A tryptophan, the only one in the site, sat on a helix of the target, flanked by small hydrophobic residues and a scattering of aspartates. The target was a SecDF P1 head subdomain domain-containing protein from Hyphomicrobiales, and the binder was a nanobody.

Target sequence: MRLHFALAIGAWIGAATASVFADPLSLSVTKAQATIDPGTGLPVLNLELTPDSRTAFGVWTSDLVGKQITVSIDGIPVISPVVREPIRAGKLQISGDSSMKQLQDWAQRITEGQSKIAVDLKTD

Starting nanobody: QVQLQESGGGLVQAGGSLRLSCAASGSSISRSLGGWYRQAPGKQREFVAISGRRTEDYAGSVKGRFTISRDNAKNTVYLQMNSLEPEDTAVYYCNVIKSAAQYWGQGTQVTVSA

In silico complex, binder last:
């Protein structure tokens, strides 16, 4: 006795259409500064965005609340935070394993327009 | 790449309305930030409105009078301009940010007469 198994591949392509994609966003910076965070004692890079990047980042993050994003400098991922609320103040702090020297080098190159900052949705 | 074409500009009396359209070609802009900037003679280009997938923002001078919207099926971004004032006279430029690059249209003239 052979049981016929009809594999109903319900193409739940509709579920795949619920996925949210967002284009990467480049950020322009007016001020970059490496400092020591007094709460942790660790080096951090503080970024102040241009008014246009502040506005774009505010809208971009508002659509991505609850999602993980990646912040990159010159295409190199440096942190991957979860967006807990829209970021409308135009300020971004990069913290992690980078040395004070690395952060100071980035701060100088970003201020001089030689390094590019981008944010992207983390999809993996 | 993305090419942007604005339309809908023209001459209108104060208190009137216009709807600007920005048709994109070359790639879909449905995941992109889309926006409007304007430049009056002798002034720097200034922000007007920006739209993401569900969120939008406006310059304070146009909030409550202008509405940005989009139609992803037509790959188009709109700016509905109501209660126009002579100070709104400018060339209006569409802007799209796709794959971290900015794309600009050629501009459409809006002239508001007293």
């Amino acid at each position: 006795m052979r049981l016929h198994f009809a594999l109903a591949i319900g193409a739940w392509i509709g579920a795949a259409t619920a996925s949210v994609f967002a284009d990467p966003l480049s950020l322009s910076v007016t001020k970059a500064q490496a400092t020591i965070d007094p709460g942790t004692g660790l080096p951090v890079l503080n970024l102040e965005l241009t008014p246009d990047s502040r506005t774009a980042f505010g809208v971009w993050t508002s659509d991505l609340v609850g999602k993980q994003i990646t912040v990159s400098i010159d295409g190199i991922p440096v942190i991957s935070p979860v967006v807990r609320e829209p970021i409308r103040a135009g300020k971004l702090q990069i913290s992690g394993d980078s040395s004070m020297k690395q952060l100071q080098d980035w701060a100088q190159r970003i201020t001089e327009g030689q390094s590019k900052i981008a944010v992207d949705l983390k999809t993996d | 790449q993305v090419q942007l074409q604005e339309s809908g500009g023209g001459l209108v009396q104060a208190g009137g309305s216009l709807r600007l359209s920005c048709a994109a070609s070359g790639s879909s802009i449905s995941r992109s930030l889309g926006g409007w900037y304007r430049q009056a003679p002798g002034k720097q280009r200034e922000f007007v409105a920006i739209s993401g997938r569900r969120t939008e923002d406006y310059a304070g001078s146009v909030k409550g009078r202008f509405t940005i919207s989009r139609d992803n099926a037509k790959n188009t971004v709109y700016l509905q301009m109501n209660s126009l004032e002579p100070e709104d006279t400018a060339v209006y430029y569409c802007n799209v940010i796709k794959s971290a690059a900015q794309y600009w249209g050629q501009g459409t003239q809006v002239t508001v007469s007293a």

Every structure was computed, and every outcome came from comparing predicted interfaces, with nothing measured. Numbering runs sequentially along each chain and follows no antibody scheme.

At the start, binder L33 in CDR1 lay against that tryptophan, target W60, and its neighbours L25 and A56. CDR2 hydrogen-bonded to target D63, while CDR1 and CDR3 converged on target D23. Each step mutated the binder and was judged against its parent, the best design up to that point.

## Step 1: Position 33

With L33->I in place, the nanobody was predicted to bind far more loosely. Leucine had spanned target L25, A56 and W60; isoleucine reached only W60, and binder Y37 came away from target D52. Branching closer to the backbone probably suited this patch poorly.

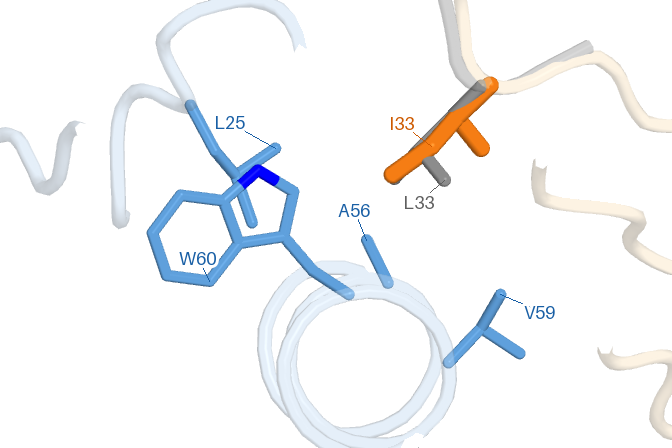
L33->I beside target L25, A56, V59 and W60, with the old side chain gray, the new one orange and target residues blue. These views use one predicted model apiece and draw its polar contacts as dashes; only those that persist from model to model count as bonds in the text.

## Step 2: Positions 55 and 99

Introduced together, T55->S/S99->N improved predicted binding, and this variant became the parent. Binder S55 kept threonine's hydrogen bonds to target D63 but gave up its packing against target V59 and S62. Binder position 99 still only grazed target D23 and P24. The contacts did not explain the gain, and neither mutation could take sole credit.

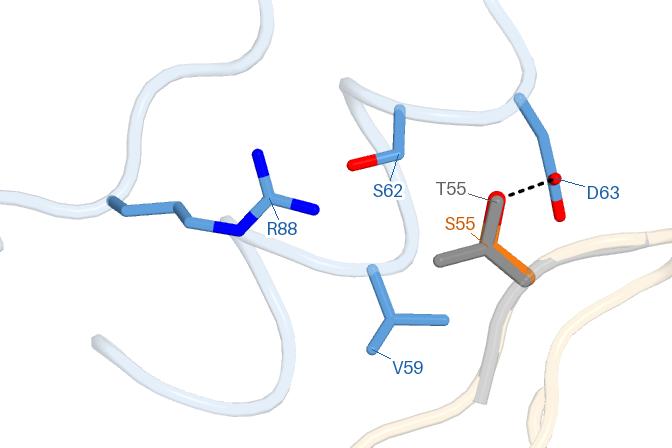
T55->S with target V59, S62, D63 and R88.

## Step 3: CDR2 and position 99

According to the prediction, G52->P/R54->K/E56->I/N99->K bound far worse than the parent. The variant could not be placed reliably, so there were no new contacts to read. Proline may have distorted the CDR2 backbone that held target D63, but the other mutations could equally have contributed.

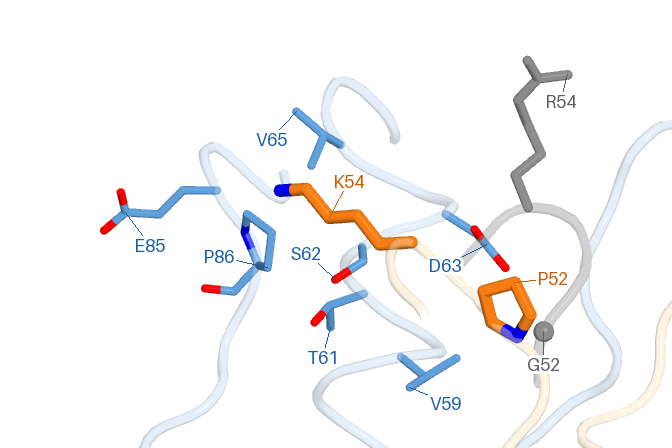
R54->K and G52->P laid onto the parent's pose, near target V59, S62 and D63.

## Step 4: Across the CDRs

R31->N/G52->Y/S55->T/N99->S looked like a large setback for modelled binding. Binder Y52 reached target W60 and the backbone of target D23, but binder L33 lost W60. Binder position 55 also lost its hydrogen bonds to target D63, and positions 31 and 98 their salt bridges to target D23. New contacts, including a salt bridge from binder R53 to target D63, apparently could not compensate.

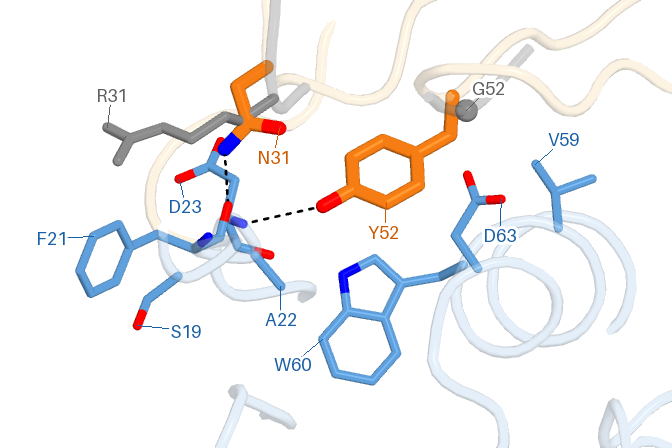
R31->N and G52->Y with target F21, D23, W60 and D63.

## Step 5: The CDR3 tip

N99->T/A100->L was neutral for predicted binding, so the parent stayed. Binder L100 added packing against target L25, while the backbone hydrogen bonds that alanine had made to target P24 and S26 disappeared. Those changes may have cancelled out, with binder position 99 remaining peripheral.

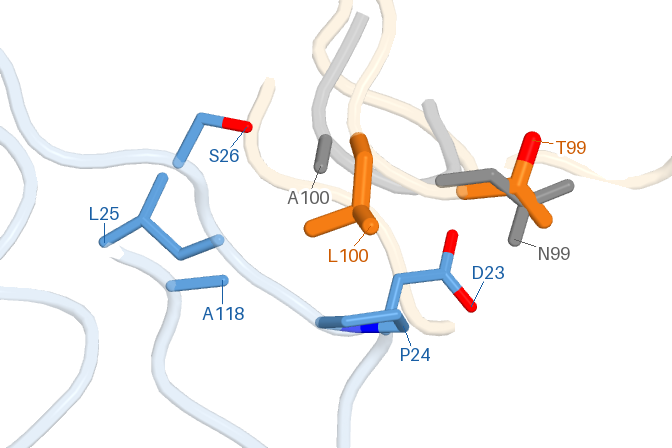
A100->L and N99->T with target D23, P24, L25 and S26.

## Step 6: Position 31

R31->N was worth a look on its own, because it left computed binding about where it was. Asparagine lost arginine's salt bridge to target D23 and its contact with target A22, yet kept the packing on target F21 and the main-chain hydrogen bond to D23. That salt bridge therefore seemed dispensable. The parent was retained.

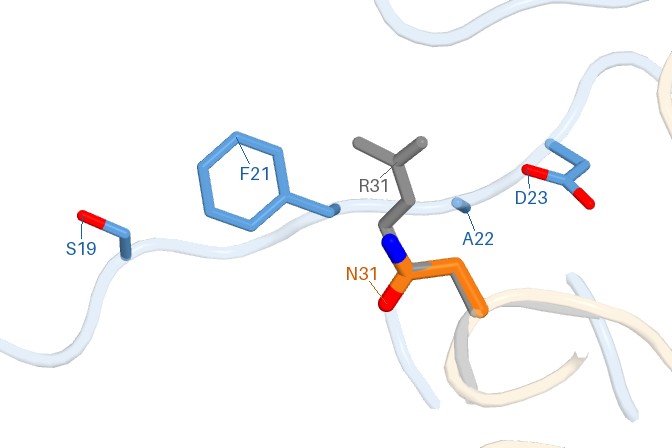
R31->N with target S19, F21, A22 and D23.

## Step 7: Position 56

Once E56->A was made, the nanobody was expected to bind much as before, and the mutation was not kept. Glutamate and alanine both merely brushed target V59, suggesting that the charge here contributed little.

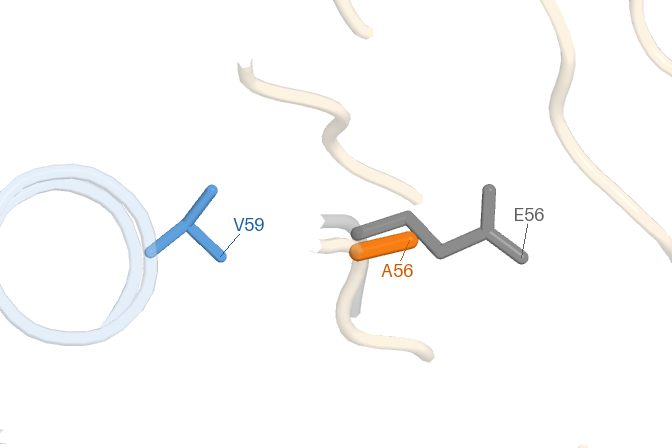
E56->A beside target V59.

## Step 8: Position 52

Placed in the parent, G52->K severely impaired predicted binding. Glycine had sat just at the edge of target V59 and D63, whereas the lysine variant had no dependable binding geometry. A long, charged side chain was perhaps hard to accommodate beside the hydrophobic face of the helix.

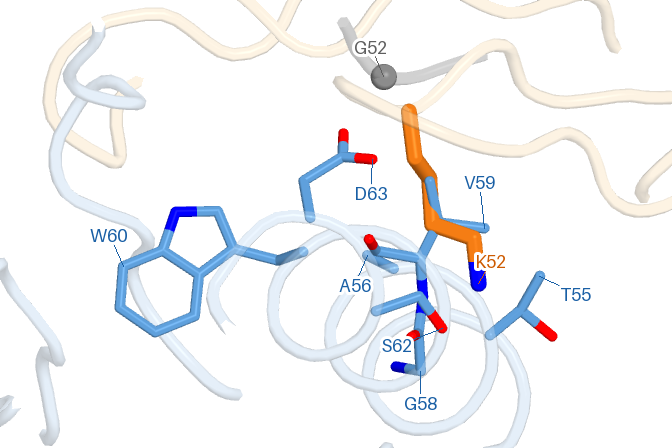
G52->K laid onto the parent's pose, near target V59, W60 and D63.

## Step 9: Threonines in CDR2

The prediction had G52->T/S55->T binding far worse than the parent. Both threonines packed against the target helix and hydrogen-bonded to target D63, but the backbone of binder residues 53 to 55 let go of that aspartate. Side-chain bonds seemed a poor substitute for a main chain wrapped around the carboxylate.

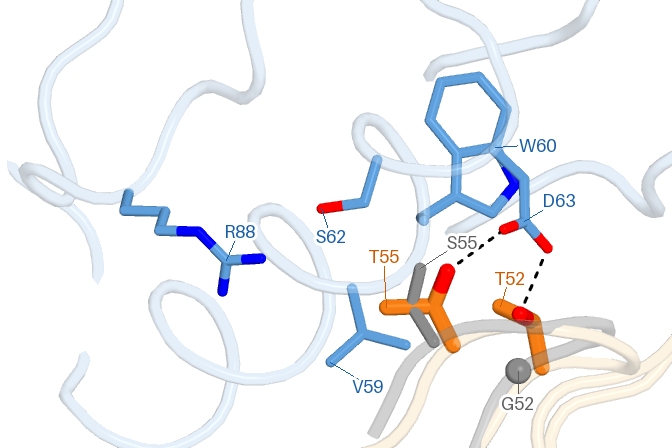
S55->T and G52->T with target V59, W60, S62 and D63.

## Step 10: Position 97

Honestly, I97->Y looked like a wash in the model and was not carried forward. Tyrosine kept target L25 and reached target A56. Nearby, binder K98 gained packing on target D23 while binder A100 lost its packing on target S26, so the extra bulk seemed mainly to redistribute contacts.

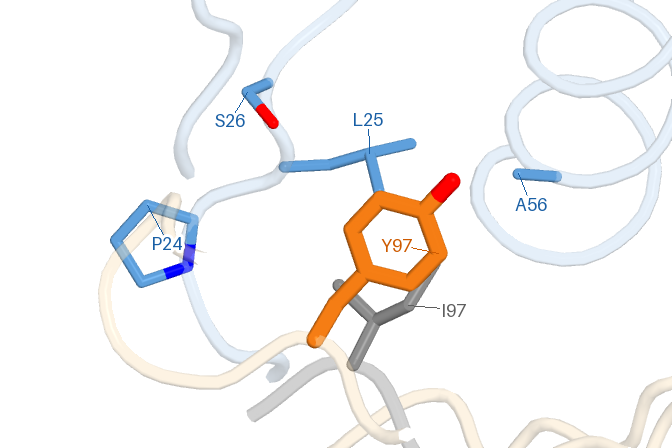
I97->Y with target P24, L25, S26 and A56.

## Step 11: CDR1 and CDR2

R31->M/I50->H/R54->M/S55->M was a heavy loss for predicted binding, and no trustworthy complex emerged. Binder I50 had rested on target A56 and V59, a surface less suited to polar histidine, and methionine lacked the hydroxyl that binder S55 had offered target D63. Either could have mattered, but neither was isolated.

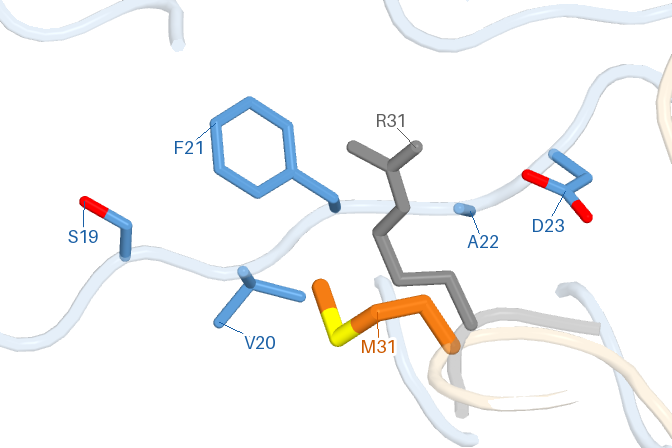
R31->M with target S19, V20, F21, A22 and D23.

## Step 12: Around the rim

R31->N/R54->I/E56->T/A100->L deserved attention, because it improved computed binding and became the parent. Binder N31 and I54 preserved the backbone hydrogen bonds to target D23 and D63, respectively, and binder T56 stayed marginal. Binder L100 added target L25 and kept a backbone bond to target S26, though not to P24. Since the mutations at 31 and 100 had appeared in neutral variants, the source of the gain remained unclear.

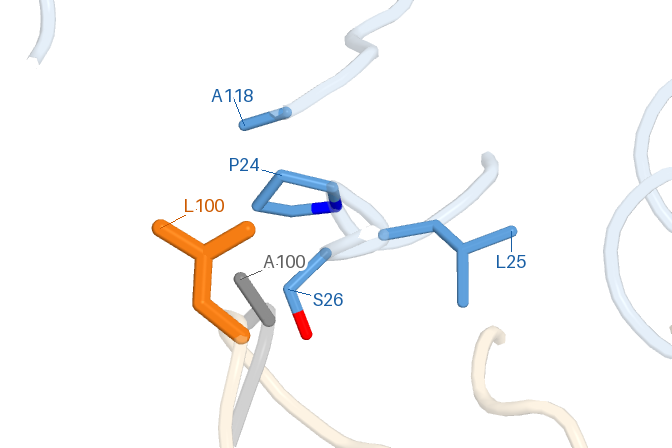
A100->L with target P24, L25, S26 and A118.

## Step 13: Positions 52 and 53

With G52->E/R53->A in place, the nanobody was predicted to bind far more weakly, with no reliable orientation on the target. Binder R53 had held target D63 through its backbone. Putting glutamate near that aspartate while removing a positive charge plausibly caused repulsion.

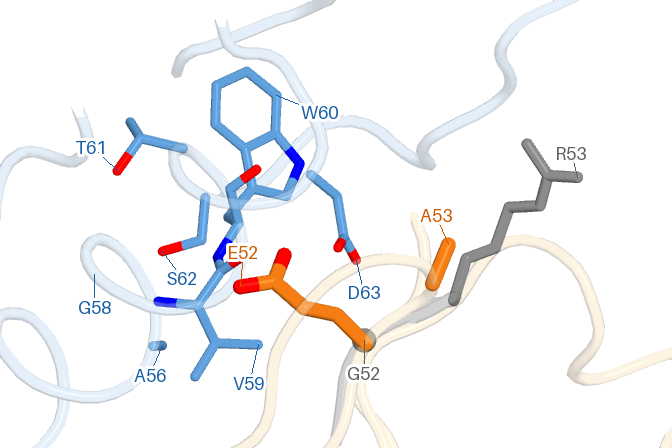
G52->E and R53->A laid onto the parent's pose, near target V59, W60 and D63.

## Step 14: Leucine at 52

Introduced alone, G52->L had essentially no effect on modelled binding, so glycine stayed. Where glycine had made little contact, leucine settled against target W60 and D63, and binder L33 gained target V59. The CDR2 backbone bonds survived. Size alone therefore could not explain the earlier losses involving this position.

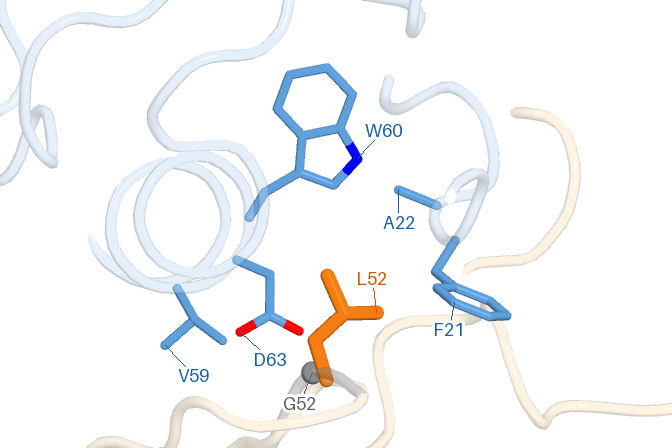
G52->L with target F21, A22, V59, W60 and D63.

## Step 15: All three loops

By the prediction, L33->Y/G52->R/S55->Y/N99->V bound much worse than the parent, and its placement was too uncertain to interpret. It replaced both the leucine on target W60 and the serine on target D63 while putting a charge at binder position 52, leaving several plausible causes.

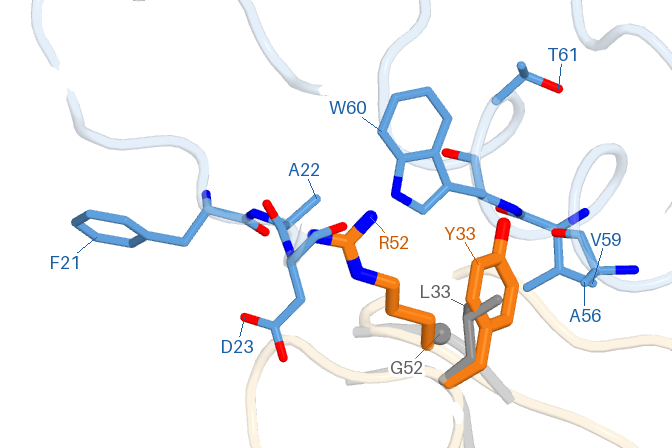
L33->Y and G52->R laid onto the parent's pose, near target D23, A56, V59 and W60.

## Step 16: Asparagine at 33

Frankly, L33->N looked like a long stride backward for predicted binding. No convincing arrangement replaced leucine's fit against target L25, A56 and W60. Asparagine has a similar shape, but its polar amide was presumably costly to bury there.

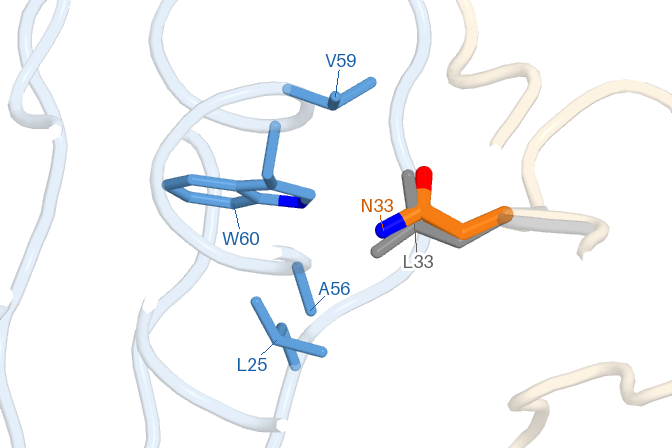
L33->N laid onto the parent's pose, with target L25, A56, V59 and W60.

## Step 17: Position 53

R53->K was computed to be binding-neutral and was not adopted. Lysine kept the positive charge and the backbone hydrogen bond to target D63. A salt bridge that the parent made between framework R45 and target D52 disappeared at no evident cost.

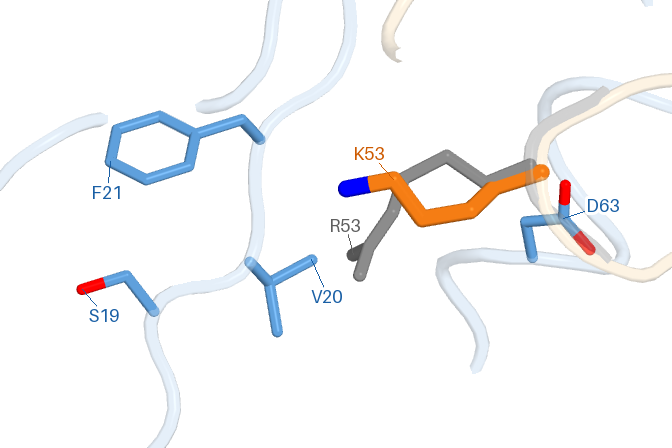
R53->K with target S19, V20, F21 and D63.

## Step 18: Phenylalanine at 33

L33->F was instructive, because it sharply impaired predicted binding. Leucine had nestled among target L25, A56 and W60, but the aromatic variant found no well-defined position. Together with the isoleucine result, this suggested that the patch selected for shape as well as hydrophobicity.

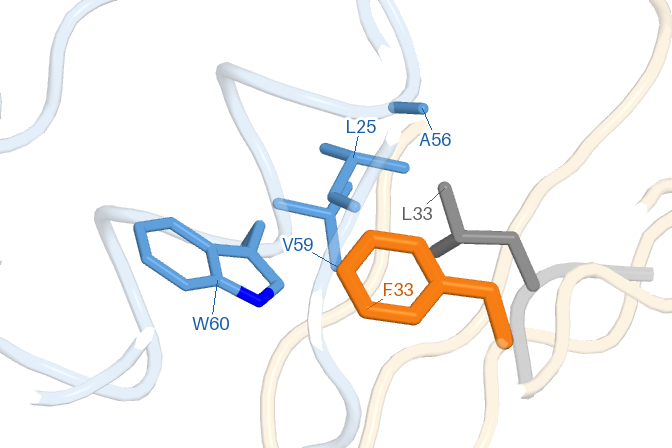
L33->F laid onto the parent's pose, with target L25, A56, V59 and W60.

## Step 19: Lysine at 97

Once I97->K was made, the nanobody was predicted to bind more tightly, and the mutation was kept. Lysine maintained the packing on target L25, reached target A56 and formed a salt bridge with target D52. That aspartate also gained a hydrogen bond from binder Y37 and lost its bridge to binder R45. Tyrosine had reached target A56 without benefit, so the charged tip was the likelier source of the gain.

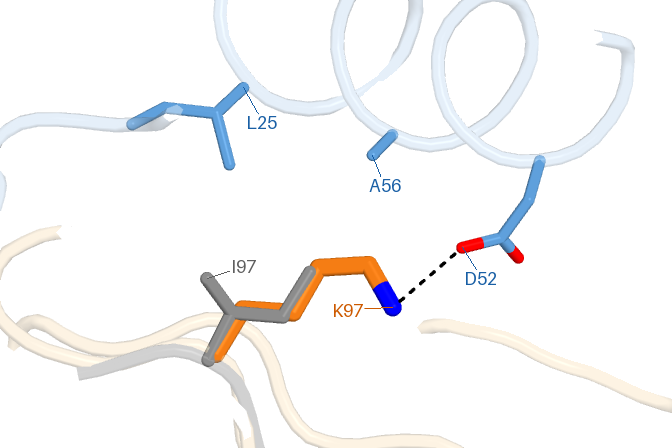
I97->K with target L25, D52 and A56.

## The resulting design

The best design came from step 19 and carried R31->N/R54->I/T55->S/E56->T/I97->K/S99->N/A100->L. It was predicted to bind far better than the starting nanobody, with a confidently modelled interface.

Final nanobody: QVQLQESGGGLVQAGGSLRLSCAASGSSISNSLGGWYRQAPGKQREFVAISGRISTDYAGSVKGRFTISRDNAKNTVYLQMNSLEPEDTAVYYCNVKKNLAQYWGQGTQVTVSA

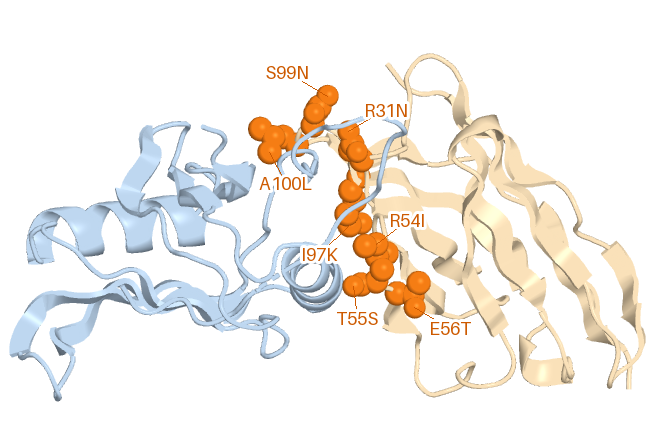
The whole final complex, with the target pale blue, the binder pale orange and side chains that differ from the start as orange spheres.

## What this target wants

The predictions favored leucine at binder position 33, seated against target L25, A56 and W60. A beta-branched, polar or aromatic replacement each cost a great deal. Binder I50 and F47 extended the packing along the target helix, though neither was tested alone.

Around that core, they favored a partner for each aspartate. Target D63 took the backbone of binder residues 53 to 55 and a small hydroxyl side chain at 55. Target D23 took the backbone of binder residue 31, along with binder S32 and K98. Target D52 took binder Y37 and a lysine at 97, long enough to cross hydrophobic surface and still deliver its charge.

Binder positions 31, 53, 54, 56, 99 and 100 accepted some variation, with L100 finally lying along target P24, L25 and S26. At binder position 52, the predictions favored glycine or leucine; lysine was strongly disfavored, and the other replacements appeared only in poorly faring combinations. The changes to avoid were those that put charge there, disturbed the fit of binder L33 or pulled the CDR2 backbone off target D63, even when they added contacts elsewhere.